# An antibody Fv against an HPF/RaiA family protein

The target is an HPF/RaiA family ribosome-associated protein from a Planctomycetaceae bacterium.

Target sequence: MKINVHIDSSISSSASDLIHRRCSFAFSRFESSIDEVFVTLTDENGPRGGESIRCVVRIQISKRPDIIIHEQCDTFERAVGIAIERAAHQVARKINRRGFANATLRRGFIPTGIEAVPA

Starting Fv, numbered sequentially along each chain: VH: EVQLVESGGGVVQPGGSLRLSCVASGFTDIIYRMNWVRQAPGKGLEWVAFVLVMFDEIYYAESVRGRFTISRDDSKNTVFLQMDSLRPEDTAIYYCAKDKFVETDDYSIFYLEHWGQGTLVTVSS VL: QSALTQPASVSGSPGQSITISCTGTTSNLGDYSPVSWYQQHPGKAPKAIIFDDSKRPSGISNRFSGSKFGNTASLTISGLQAEDEADYYCAADAASKRILFGGGTKVTVL

All structures and binding effects described here come from computational prediction, not measurement.

## The VH loops on the target's strands and helix

The first variant carries VH Leu52→Phe in CDR-H2, where the leucine rests against target Arg58. It ranks better and becomes the best design so far. The ring keeps Arg58 and also reaches target Ile68, although VH Phe55 loses target Val56. The larger side chain probably covers more of the strand surface.

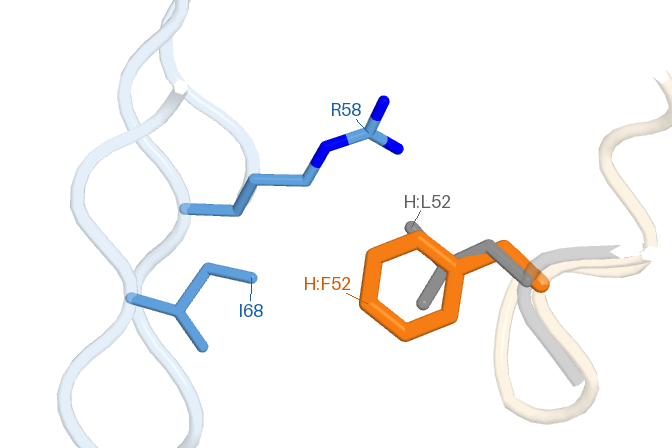
VH Leu52→Phe beside Arg58 and Ile68, with the old side chain gray, the new one orange and target residues blue. Throughout, dashed lines are the polar contacts of just the one model drawn; the text counts only contacts that most of the models share.

Next come VH Glu103→Gln and Asp105→Tyr in CDR-H3. Both acids form salt bridges with target Arg86, and the glutamate also touches Ile69 and hydrogen-bonds to His70. The pair comes out ahead in the prediction and is kept. VH Gln103 retains Ile69 and the His70 backbone bond and adds a hydrogen bond to Glu71. VH Tyr105 lies against Arg86 and His89, its backbone bonding to Gln90. These contacts apparently outweigh the lost salt bridges, though neither mutation can be credited alone.

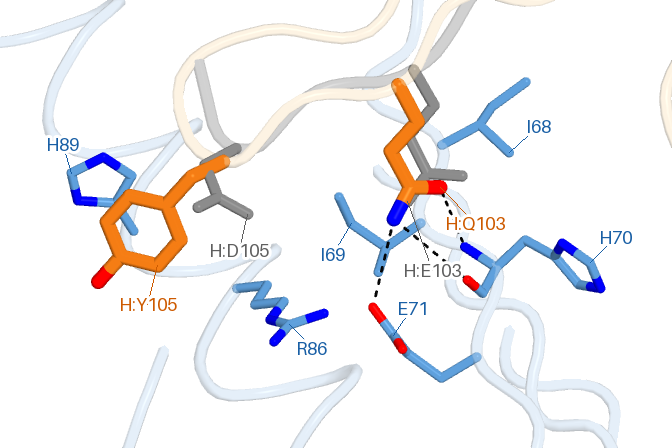
VH Glu103→Gln and Asp105→Tyr with target Ile68 to Glu71, Arg86 and His89.

VH Phe52→Ile replaces the ring that sits on target Ile68. This variant ranks far worse. The isoleucine only grazes Arg58, the pose shifts, and VH Gln103 loses its hold on the target strand. Since phenylalanine also outranks leucine here, reach and a flat face seem to matter beyond hydrophobicity.

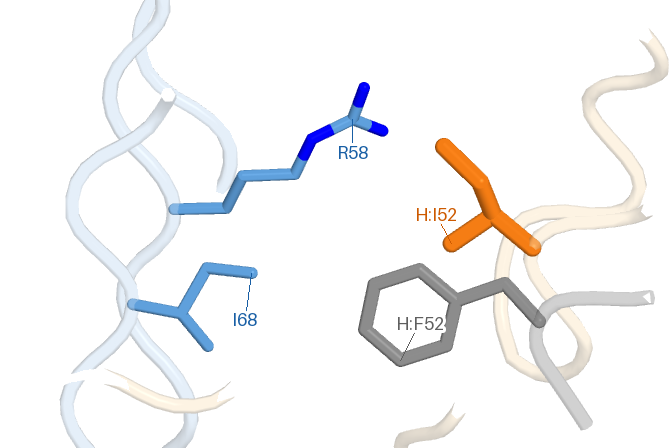
VH Phe52→Ile with target Arg58 and Ile68.

VH Phe55→Glu puts an acid in place of another CDR-H2 ring, which leans on target Arg58. It is predicted to be strongly deleterious. The glutamate still touches Arg58 but forms no salt bridge, and VH Gln103 loses its bond to Glu71. A carboxylate that sheds water without pairing is probably a poor exchange for a ring.

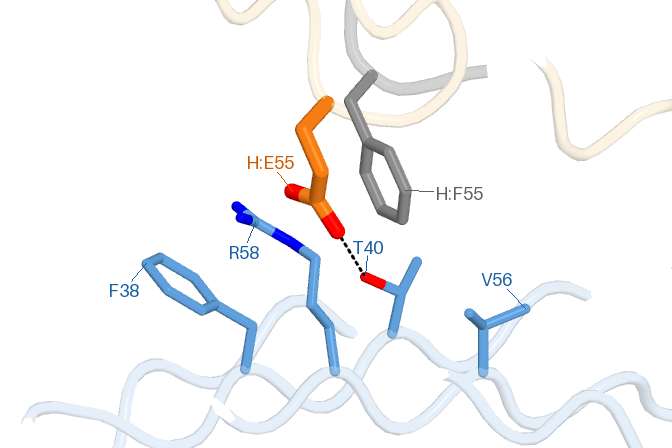
VH Phe55→Glu with target Phe38, Thr40, Val56 and Arg58.

## The target's Asp66 loop and nearby strands

In CDR-L3, VL Ser96→Arg alters a residue that touches target Asp66 and hydrogen-bonds to its backbone. The variant comes out behind in the prediction. The arginine finds no stable partner; VL Lys97 pairs with Asp66, but VL Pro34 leaves Pro65. The short serine probably suits this close approach to the backbone.

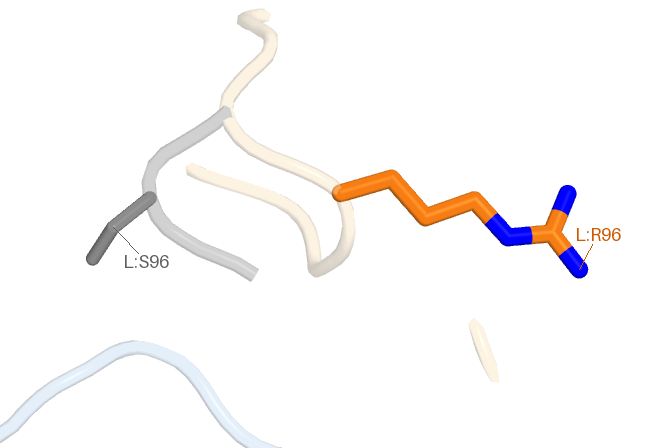
VL Ser96→Arg, with the old binder overlaid on the new pose and no target residue near enough to draw.

VH Tyr107→His and Ser108→Leu change neighbours in CDR-H3. Both original residues bond to target Gln90 through their backbones, and the serine hydroxyl bonds to Gln90 and the Ile68 backbone. Together the mutations rank far worse. The leucine touches Asp66 and Ile68, but those hydrogen bonds disappear and VH Tyr105 leaves Arg86 and His89. Losing the hydroxyl is a plausible cause, although the histidine may contribute.

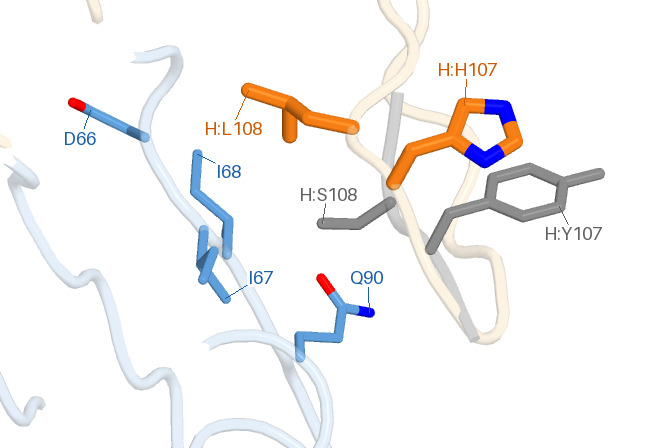
VH Tyr107→His and Ser108→Leu with target Asp66, Ile67, Ile68 and Gln90.

Another variant combines VH Ile31→Phe, at a CDR-H1 residue touching target Val56 and Ile68, with VH Phe55→Trp over Arg58. It ranks worse. Both new rings keep the old partners, with VH Phe31 adding His70 and VH Trp55 adding Val56. The contacts do not explain the decline, and either mutation could be responsible.

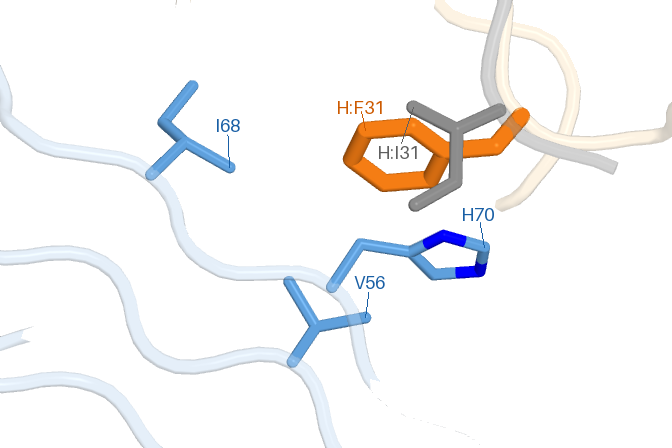
VH Ile31→Phe with target Val56, Ile68 and His70, the old binder overlaid on the new pose.

VH Phe55→Tyr adds a hydroxyl to the ring against target Arg58. The mutation is predicted to be beneficial and joins the best design so far. The tyrosine stays on Arg58, which VH Phe52 touches again. No new hydrogen bond appears, so the reason is uncertain; a ring with a polar edge may suit the arginine.

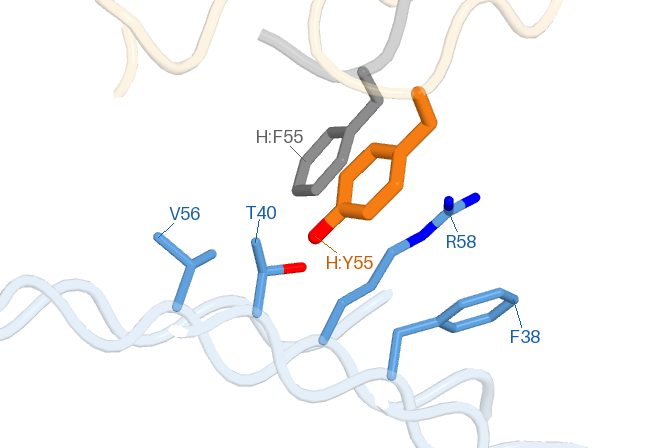
VH Phe55→Tyr with target Phe38, Thr40, Val56 and Arg58.

On this updated design, VL Ser96→Arg again replaces the serine bonded to the target's Asp66 backbone. It ranks worse here too. The arginine now forms a salt bridge with target Asp35, which apparently does not repay the loss of Asp66.

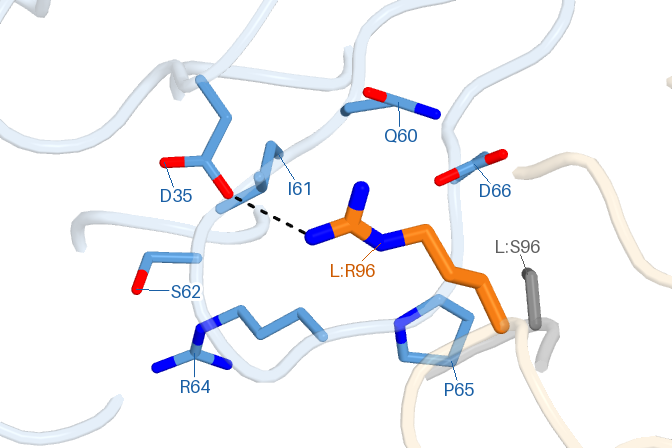
VL Ser96→Arg with target Asp35, Gln60 to Ser62 and Arg64 to Asp66.

## The target's helix around Gln90

VH Met54→Ile, at a CDR-H2 residue covering target Thr40 and Val56, is paired with VH Tyr105→Asp, which restores the starting residue in place of the ring on Arg86 and His89. The combination comes out behind in the prediction. The isoleucine only brushes Val56, and the aspartate makes little contact, failing to recover its salt bridge. Both shorter side chains probably leave surface uncovered.

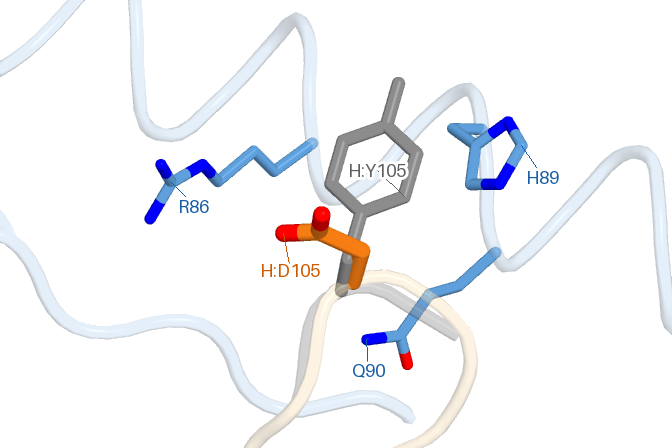
VH Tyr105→Asp with target Arg86, His89 and Gln90.

VH Asp106→Glu lengthens an acid that bonds to target His89 and pairs with Arg93, while VH Tyr107→Ser shrinks a residue whose backbone bonds to Gln90. The pair is predicted to be neutral and is not retained. The His89 bond goes, but the salt bridge and the bond to Gln90 survive. This suggests that charge matters at VH 106 and backbone placement at VH 107.

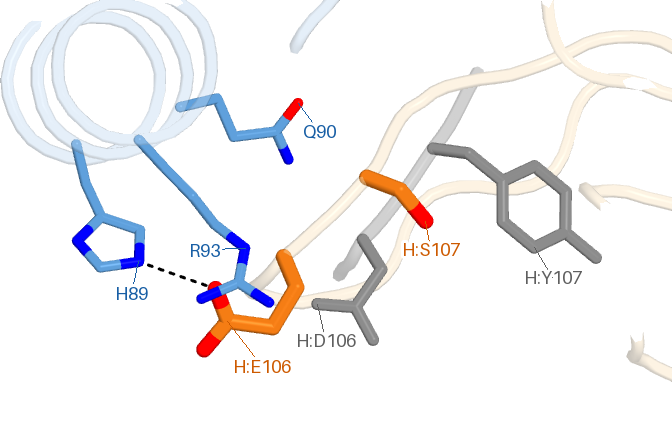
VH Asp106→Glu and Tyr107→Ser with target His89, Gln90 and Arg93.

VH Tyr55→Val and Tyr105→Asn remove the rings on target Arg58 and on Arg86 and His89, respectively. This variant falls far behind in the prediction. Neither replacement makes much contact, and VH Phe52 and Met54 lose Arg58 and Thr40. Both sites probably favor broad side chains, though their shares of the loss cannot be separated.

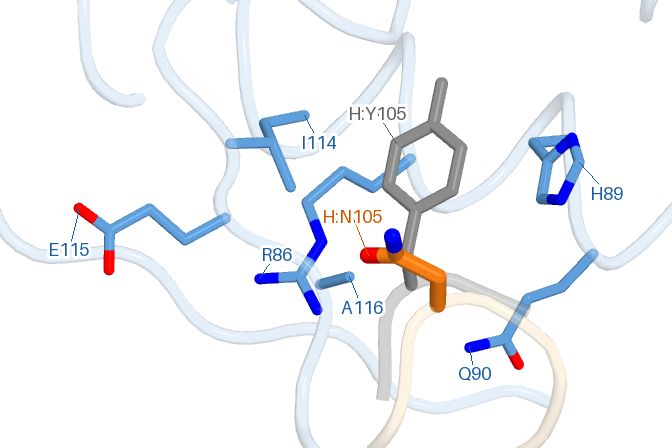
VH Tyr105→Asn with target Arg86, His89, Gln90 and Ile114 to Ala116.

VH Tyr107→Gly removes the side chain from a residue bonded to target Gln90 through its backbone. It ranks worse. The pose shifts, and the backbone bonds from VH 106, 107 and 108 to the helix are lost. Because serine is tolerated here alongside VH Glu106, glycine's flexibility is a likelier cause than the missing ring.

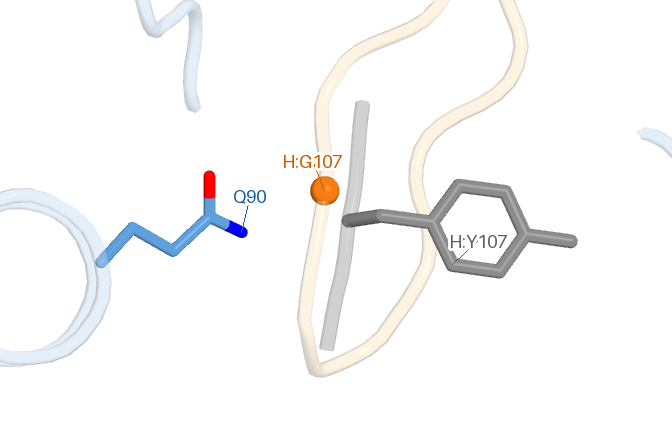
VH Tyr107→Gly with target Gln90, the old binder overlaid on the new pose.

## The target's stretch from Arg64 to Glu71

VL Asp93→Pro changes a CDR-L3 residue touching target Pro65. The mutation is predicted to be deleterious. The proline keeps that contact, but VL Pro34 loses it, and VL Lys97 comes near the like charge of target Arg58. Proline's constrained backbone may reshape the loop unfavorably.

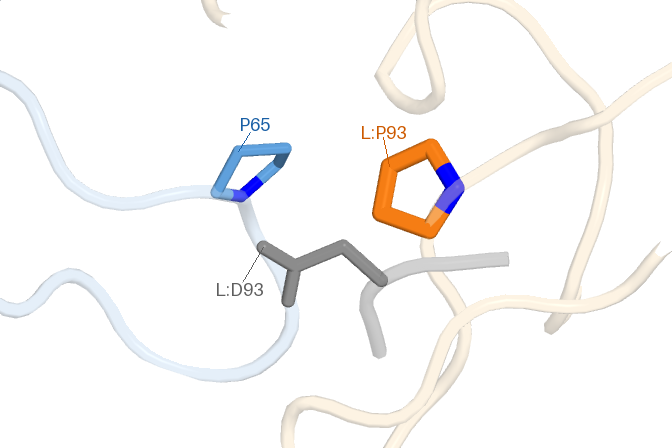
VL Asp93→Pro with target Pro65.

In CDR-L1, VL Tyr32→Phe takes the hydroxyl from a ring lying against target Arg64. The ranking is essentially unchanged, and tyrosine stays. Phenylalanine makes the same contact, so the hydroxyl appears dispensable.

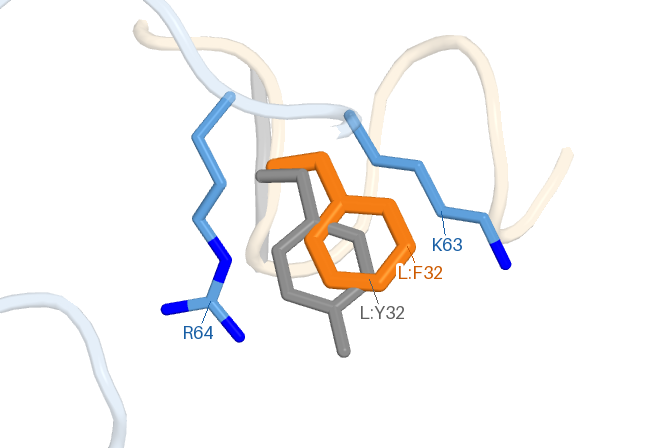
VL Tyr32→Phe with target Lys63 and Arg64.

VH Gln103→Met replaces the amide that touches target Ile69 and bonds to Glu71 and the His70 backbone. It comes out level in the prediction and is not adopted. Methionine lies against Ile69 and His70, and VH Phe101 also reaches His70. Nonpolar contact seems to offset the lost hydrogen bonds.

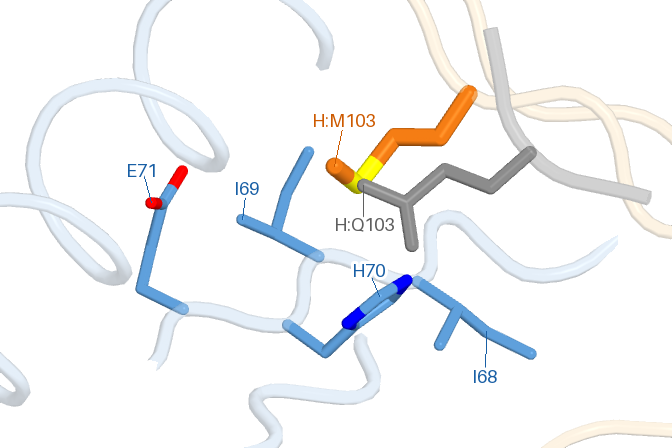
VH Gln103→Met with target Ile68, Ile69, His70 and Glu71.

## The interface as a whole

The best design overall carries VH Leu52→Phe, Phe55→Tyr, Glu103→Gln and Asp105→Tyr, with VL unchanged. It ranks far better than the start, and its interface is predicted with confidence.

Final Fv: VH: EVQLVESGGGVVQPGGSLRLSCVASGFTDIIYRMNWVRQAPGKGLEWVAFVFVMYDEIYYAESVRGRFTISRDDSKNTVFLQMDSLRPEDTAIYYCAKDKFVQTYDYSIFYLEHWGQGTLVTVSS VL: QSALTQPASVSGSPGQSITISCTGTTSNLGDYSPVSWYQQHPGKAPKAIIFDDSKRPSGISNRFSGSKFGNTASLTISGLQAEDEADYYCAADAASKRILFGGGTKVTVL

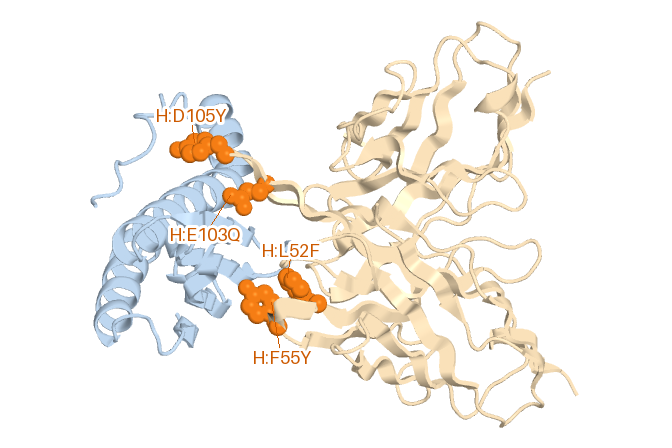
The final complex, with the target pale blue, the binder pale orange and side chains differing from the start as orange spheres.

On the target's strands, the predictions favor aromatic cover for Arg58 and Ile68, with phenylalanine at VH 52 and tyrosine at VH 55, beside the salt bridge from VH Glu57 to Arg58. VH Ile31 and Met54 supply nonpolar contact around Val56, and VH 103 accepts glutamine or methionine against Ile69 and His70.

On the helix, they favor designs with tyrosine at VH 105 over Arg86 and His89, an acid at VH 106 facing Arg93, and a CDR-H3 backbone bonded to Gln90. Serine at VH 108 links that helix to the strand. At the target loop, they favor the small, polar VL Ser96 beside Asp66, while either tyrosine or phenylalanine serves at VL 32.

The predictions argue against shrinking the rings at VH 52, 55 and 105, and against glycine at VH 107, proline at VL 93 and arginine at VL 96. They also caution against choosing by charge alone: at Arg58, an aromatic VH 55 ranks far above an acidic one.